Side-chain replacements in an antibody against a GIY-YIG domain protein

The surface this antibody Fv covers on its target, a GIY-YIG domain-containing protein, is made up of strands, a short connecting loop and a neighbouring helix. All structures and binding effects described here are computational predictions, with no experimental measurement behind them.

Target sequence: MFYLYILQSESTGRFYVGHTEDLENRLLEHNRGESKSTRNRGPWRPVYSETFQNRADAQRREYEIKSKKSSESIKRIIRHQHKS

Starting antibody: VH: EVQLVESGGGLVQPGGSLRLSCAASGFTLNNNAFNWVRQAPGKGLEWVGEIIIDDGTATTHYAESVKGRFTISRDDSKNSLYLQMNSLKTEDTAVYYCARSVIIYGPGDSYTLGMDPWGQGTTVTVSS VL: DIVMTQTPLSLSVTPGQPASISCKSSQSLVHSNGKTLLNWVLQKPGQSPQRLIYELSRRSSGVPDRFSGSGSGTDFTLKISRVEAEDVGVYYCMQNYNLPTFGQGTKLEIK

Co-folded model of the target and the binder:
Amino acid sequence: MFYLYILQSESTGRFYVGHTEDLENRLLEHNRGESKSTRNRGPWRPVYSETFQNRADAQRREYEIKSKKSSESIKRIIRHQHKS
Amino acid sequence: EVQLVESGGGLVQPGGSLRLSCAASGFTLNNNAFNWVRQAPGKGLEWVGEIIIDDGTATTHYAESVKGRFTISRDDSKNSLYLQMNSLKTEDTAVYYCARSVIIYGPGDSYTLGMDPWGQGTTVTVSS
Amino acid sequence: DIVMTQTPLSLSVTPGQPASISCKSSQSLVHSNGKTLLNWVLQKPGQSPQRLIYELSRRSSGVPDRFSGSGSGTDFTLKISRVEAEDVGVYYCMQNYNLPTFGQGTKLEIK
Repeated sequence: MFYLYILQSESTGRFYVGHTEDLENRLLEHNRGESKSTRNRGPWRPVYSETFQNRADAQRREYEIKSKKSSESIKRIIRHQHKS
Repeated sequence: EVQLVESGGGLVQPGGSLRLSCAASGFTLNNNAFNWVRQAPGKGLEWVGEIIIDDGTATTHYAESVKGRFTISRDDSKNSLYLQMNSLKTEDTAVYYCARSVIIYGPGDSYTLGMDPWGQGTTVTVSS
Repeated sequence: DIVMTQTPLSLSVTPGQPASISCKSSQSLVHSNGKTLLNWVLQKPGQSPQRLIYELSRRSSGVPDRFSGSGSGTDFTLKISRVEAEDVGVYYCMQNYNLPTFGQGTKLEIK
């Protein structure tokens, strides 16, 4: 299984969007400083995820979310999971 | 490194006014709540008010003891918060801290984390 | 406003011994997502306050594991398993369930 995920920084409040096939391990990598984009801005907290059968669909969803370029759009995605 | 630095404290007479500043660095204001907390000499911590910043919306709340006299505002271009204090009383004498609470947006309803970081504080003395 | 009541208000501890501080809230601090919005703040002599524990039991970065927080929805405890000289200061419980309020503080001293 593959995942689209959204993290939130406990130190800045900013969001990070990614995809992975191992969500638990990926979160550990972020919090250990093993990713340049999230290094030194932790702790990171998972706030949203979606599951996919293949990597391409997870990557497409990541691109779609990143292209919105607004915190408000990301917050709407997060809140929609709560209602569903 | 995330940091808050207060400034603008000083000596002022009862009935006077003073404006405190809180400069944030290492993060931008959005997705955060900012608190003013004061500590009178030899006393504990007292929450004064907050400004909650969410995508250009700013919502303020105040402790009853300061409502109508104190106003919290922000300047995004300077990445800073302000506490405007009017009609000052001797009981407003304190060290004033600013402190940030991150807003967590999920899962569930949003909520804030406990205050982190805190600034170093700025001293306000209200005396004749 | 939610009233936070701390006991004791002062505590004198021999180095290496445990310490325990109690805090009670006038209402439940459990958020709808199940998190308990109770924090512990330490103010060392001559310093600004610092977050010690948040969400009931999570330690802030750099806080030693000899500090632990626990509790129910209204009754909370901060424990220090072995007090060290650097632990002196005033400990506050604080809630951010709604408009933040603090306990009276507990002064910890080494005897």

Numbering is sequential along each chain and follows no antibody scheme. At the start, heavy-chain CDR-H1 lies against target loop residue T12, CDR-H2 meets the target helix around K75, and CDR-H3 spans target Q8, F15 and R45. The light chain reaches target E10 and R45.

1. In silico, the heavy-chain D54R, D55I and I104F variant's affinity declines sharply relative to the starting design. Both aspartates originally form salt bridges with target K75, while the isoleucine rests against target R45. The variant cannot be placed reliably, so its contacts are unknown. Trading negative charge for positive beside a lysine is a plausible cause.

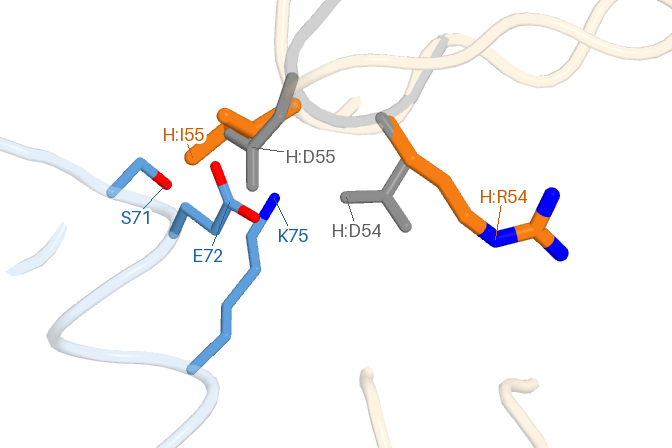
Heavy-chain D54R and D55I are laid onto the earlier pose, with old side chains gray, new ones orange and target S71, E72 and K75 blue. In every panel, a dashed line is a polar contact in that particular model; some don't hold up in repeat predictions, and the text doesn't count them.

2. With heavy-chain T57S and light-chain N33F in place, predicted binding rises. Neither original residue holds the target steadily, nor does the serine, but the phenylalanine grazes target K83. Heavy-chain Y105 gains packing against target R79, and heavy-chain P107 against target Q81 and K83. This wider coverage may outweigh heavy-chain N31's lost hydrogen bond to target S71. Both replacements carry forward.

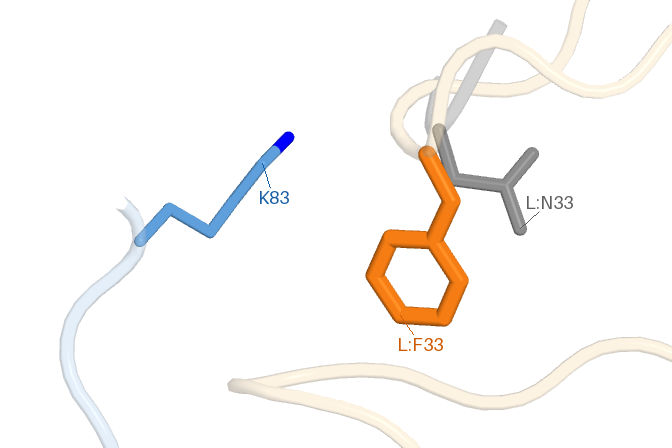
Light-chain N33F is shown with target K83.

3. For the variant with heavy-chain S110D and light-chain H31R and K35Y, modelled binding improves. The aspartate makes a new salt bridge with target R79, and the tyrosine removes a positive charge beside target R45, which it only brushes. Light-chain position 31 has no stable contact before or after. Heavy-chain P107 and G108 lose contacts with target K83 and R79, respectively, but better charge matching may compensate. All three replacements are kept.

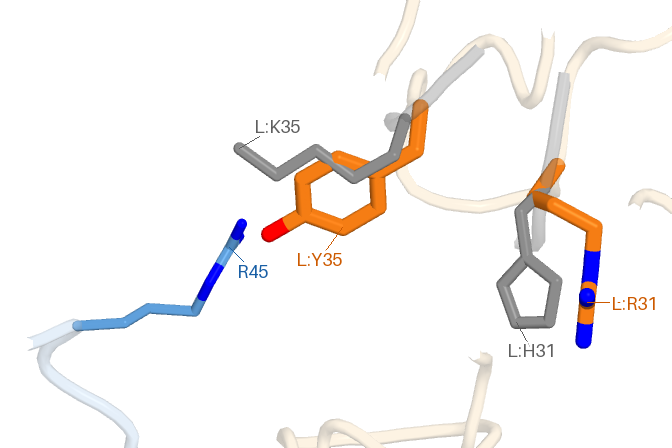
Light-chain K35Y and H31R are shown with target R45.

4. The computed affinity of the heavy-chain N30Q and light-chain Y35D variant drops far below the running best. The asparagine skims target T12, S71 and K75, whereas glutamine skims only K75. The aspartate loses touch with target R45 despite its complementary charge. The antibody shifts, and CDR-H1 loses contacts with target T12 and G13, which may explain the decline. Neither replacement is kept.

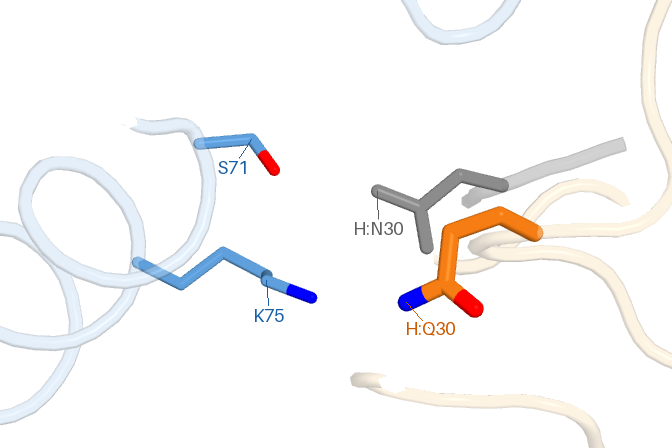
Heavy-chain N30Q appears with target S71 and K75.

5. With heavy-chain N31Q and Y105H, predicted binding falls steeply. Glutamine still bonds to the target G13 backbone but no longer packs there, and the smaller histidine ring loses target R79. Both give up hydrogen bonds to target K75. Either replacement could be responsible, and both are discarded.

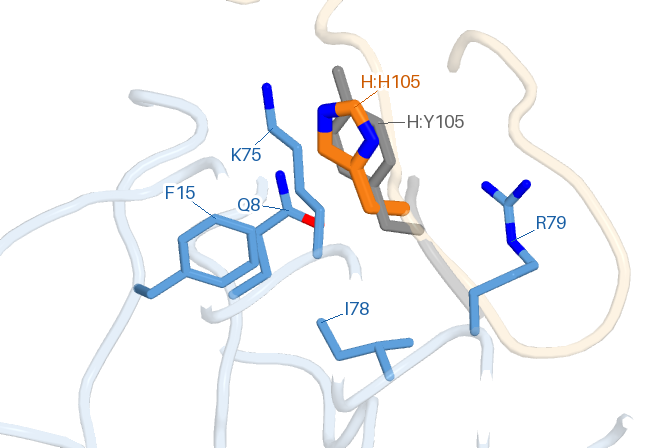
Heavy-chain Y105H is shown with target Q8, F15, K75, I78 and R79.

6. For the heavy-chain I104N and light-chain Y54K variant, binding is expected to deteriorate greatly. The replacements remove a hydrophobic side chain lying against target R45 and a hydroxyl bonded to target E10. Lysine might seem a good partner for that glutamate, but no dependable pose emerges to show such a pairing. The running best stands.

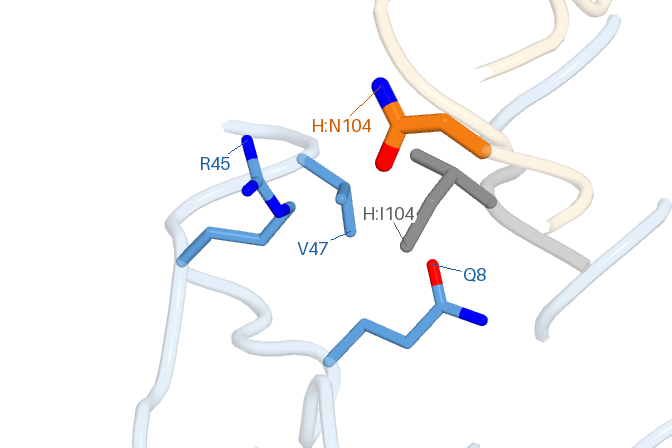
Heavy-chain I104N appears with target Q8, R45 and V47.

7. In silico, the heavy-chain S57V and light-chain R31H variant's affinity declines sharply. Neither position touches the target steadily before or after, so direct contacts do not explain this. Heavy-chain N31 and N32 lose their hold on target G13 and T12, suggesting an indirect effect on loop shape. Both replacements are dropped.

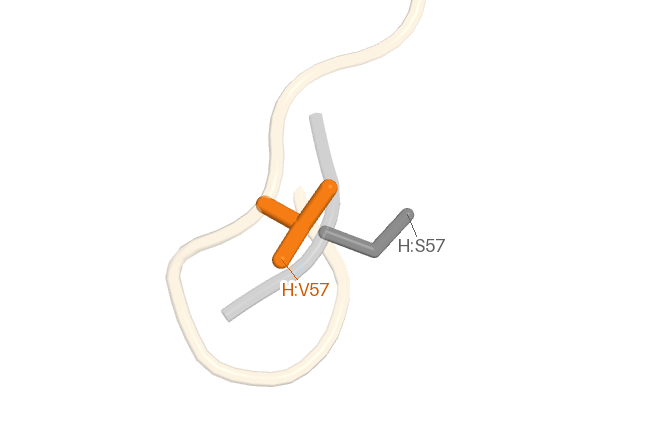
Heavy-chain S57V is shown with no target residue near enough to draw.

8. With heavy-chain G106T in place, predicted binding rises. Glycine makes only glancing contact with target I78, and threonine extends this to target R79. The added contact is small, so the gain may also reflect a branched side chain restraining a flexible CDR-H3 backbone. This becomes the running best.

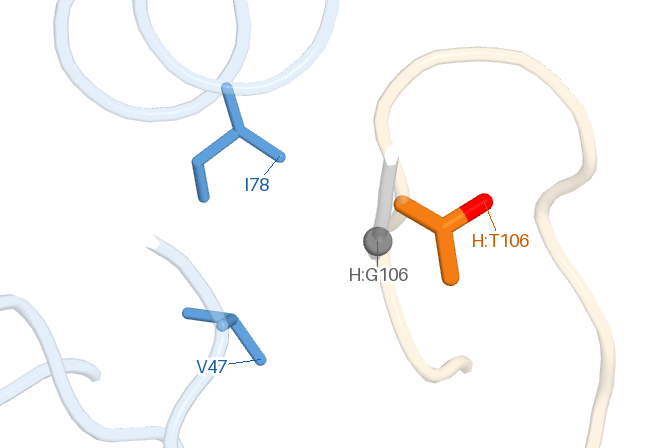
Heavy-chain G106T appears with target V47 and I78.

9. For the heavy-chain G56S and P107S variant, modelled binding improves. Heavy-chain position 56 still has no lasting contact, and the serine at 107 rests against target Q81 as proline does. The contacts leave the gain unexplained, though replacing glycine or proline changes which shapes a loop can adopt. Both replacements carry forward.

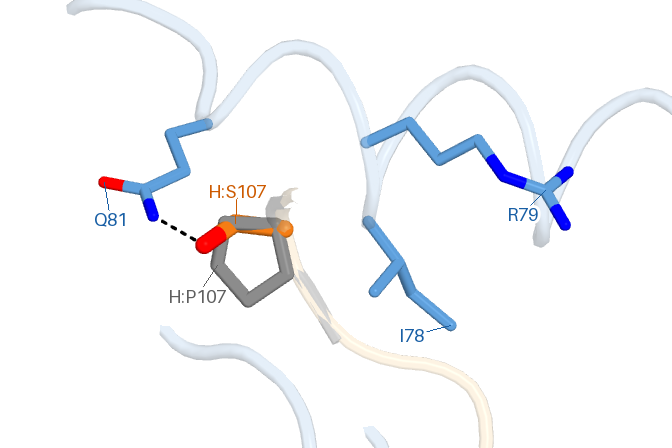
Heavy-chain P107S is shown with target I78, R79 and Q81.

10. The computed affinity of the heavy-chain V102D and Y111N variant falls far below the running best. The valine lightly touches target Q8, S9, E10 and G13, and the tyrosine hydrogen-bonds to target R45. The variant's pose is uncertain, but aspartate may be repelled by target E10, and asparagine may be too short to reach target R45. Neither is retained.

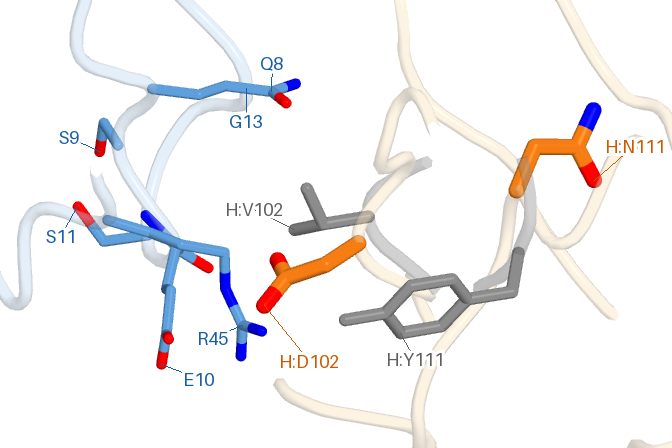
Heavy-chain V102D and Y111N are laid onto the earlier pose, with target Q8, S9, E10, S11, G13 and R45.

11. With heavy-chain D110S, predicted binding stays about level. The salt bridge to target R79 disappears, as does heavy-chain Y105's packing there, while heavy-chain V102 gains packing against target E10. The bridge appears dispensable, hinting that the light-chain replacements matter more in variant 3. The running best keeps its aspartate.

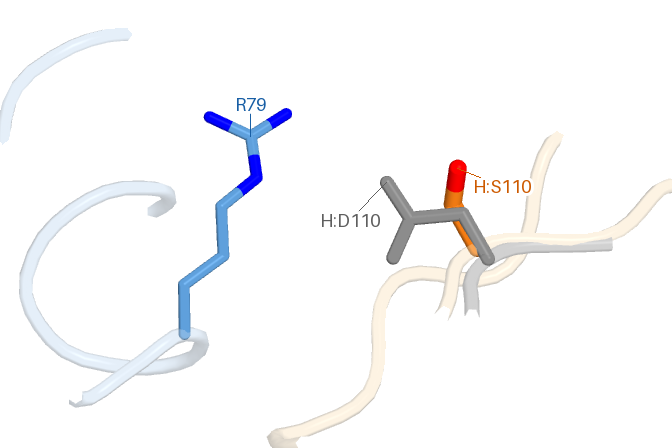
Heavy-chain D110S appears with target R79.

12. For the heavy-chain G26E, Y105W and D110T variant, binding is predicted to deteriorate. The glutamate's backbone gains a hydrogen bond to target R41, and threonine swaps the salt bridge to target R79 for a hydrogen bond. Tryptophan keeps the backbone bond to target Q8 but loses packing against target F15 and R79 and the hydrogen bond to target K75. Since heavy-chain position 110 tolerates serine, the bulkier ring is a likelier cause, though it is not tested alone. None is kept.

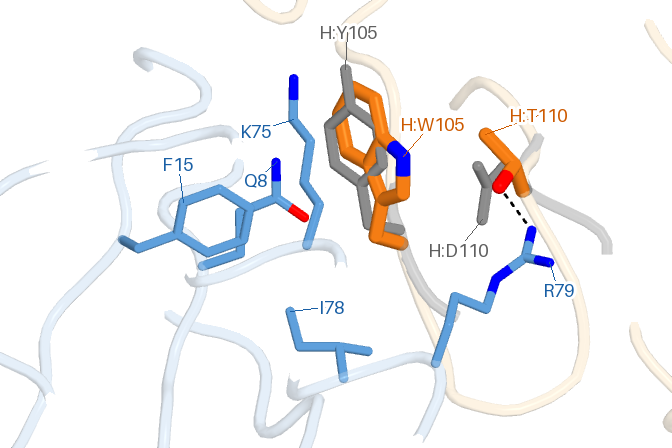
Heavy-chain Y105W and D110T are shown with target Q8, F15, K75, I78 and R79.

13. In silico, the heavy-chain N31Y variant's affinity declines greatly. Asparagine fits against target G13 and hydrogen-bonds to its backbone and to target K75. Tyrosine instead lies against target F15, S71 and K75, while heavy-chain N32 loses its bond to target T12 and heavy-chain D55 its packing on the helix. Aromatic contact apparently cannot substitute for a compact polar fit, so asparagine stays.

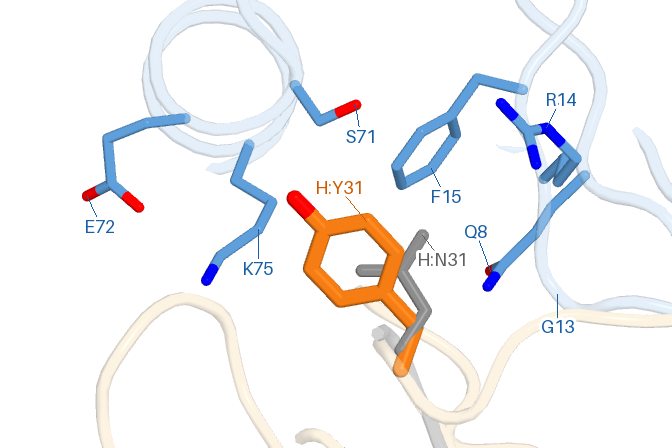
Heavy-chain N31Y appears among target residues including G13, F15, S71 and K75.

14. With heavy-chain N32F, T106Y and L113I, predicted binding falls steeply. Phenylalanine presses against target T12 but cannot keep asparagine's hydrogen bond to that backbone. Tyrosine reaches target V47, and isoleucine preserves packing against target E10. Although CDR-H3 gains further contacts, heavy-chain F27 and N31 lose their grip on target T12 and G13, probably the greater cost. The running best is unchanged.

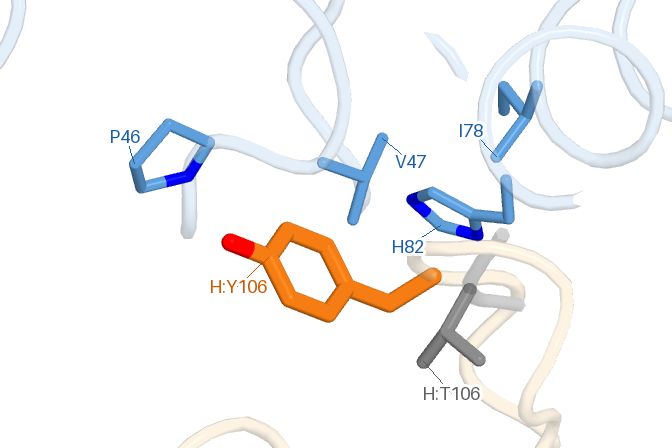
Heavy-chain T106Y is shown with target P46, V47, I78 and H82.

15. For the heavy-chain N32Y and S107P variant, modelled binding deteriorates. Proline maintains contact with target Q81, and tyrosine keeps the hydrogen bond to the target T12 backbone while adding packing. Yet heavy-chain F27 and N31 again lose contacts with target T12 and G13, suggesting that a ring here crowds its neighbours. The proline may also contribute, and neither replacement is kept.

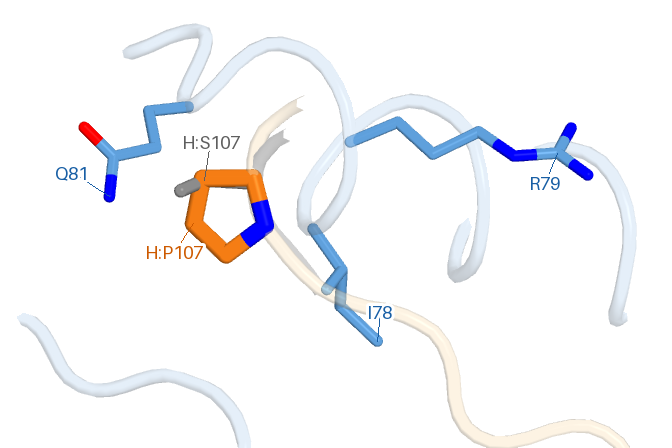
Heavy-chain S107P appears with target I78, R79 and Q81.

The overall best is variant 9, predicted to bind far better than the start, with a confidently modelled interface. It carries heavy-chain G56S, T57S, G106T, P107S and S110D, and light-chain H31R, N33F and K35Y.

Final antibody: VH: EVQLVESGGGLVQPGGSLRLSCAASGFTLNNNAFNWVRQAPGKGLEWVGEIIIDDSSATTHYAESVKGRFTISRDDSKNSLYLQMNSLKTEDTAVYYCARSVIIYTSGDDYTLGMDPWGQGTTVTVSS VL: DIVMTQTPLSLSVTPGQPASISCKSSQSLVRSFGYTLLNWVLQKPGQSPQRLIYELSRRSSGVPDRFSGSGSGTDFTLKISRVEAEDVGVYYCMQNYNLPTFGQGTKLEIK

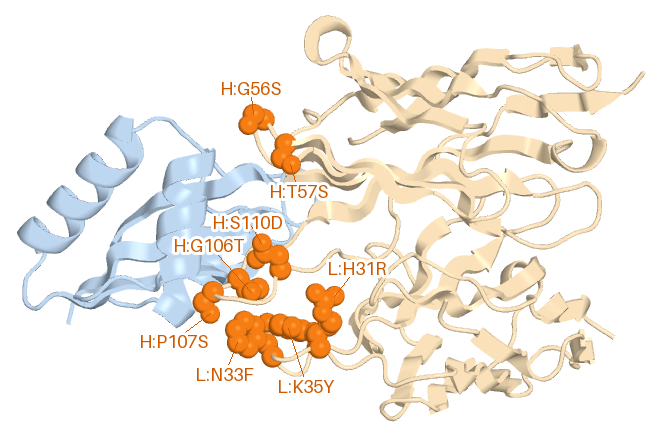
The whole final complex shows the target in pale blue, the antibody in pale orange and side chains that differ from the start as orange spheres.

Against this target, the predictions favor a preserved core with adjustments around its rim. The backbone of target T12 and G13 suits compact hydrogen-bonding side chains: asparagine at heavy-chain 31 and, less certainly, 32. Target K75 is met by acidic heavy-chain D54 and D55 and by heavy-chain Y105, whose ring also covers target F15. Hydrophobic heavy-chain V102 and I104, and hydrogen-bonding heavy-chain Y111 and light-chain Y54, appear to suit target E10 and R45. Apart from heavy-chain 31, these core preferences are inferred from combined replacements.

At the rim, the predictions favor threonine over glycine at heavy-chain 106 and possibly a neutral residue at light-chain 35, while the charge at heavy-chain 110 seems optional. They disfavor large rings at heavy-chain 31 and 32, removing the acids beside target K75, and new packing gained at the expense of the hold on target T12 and G13.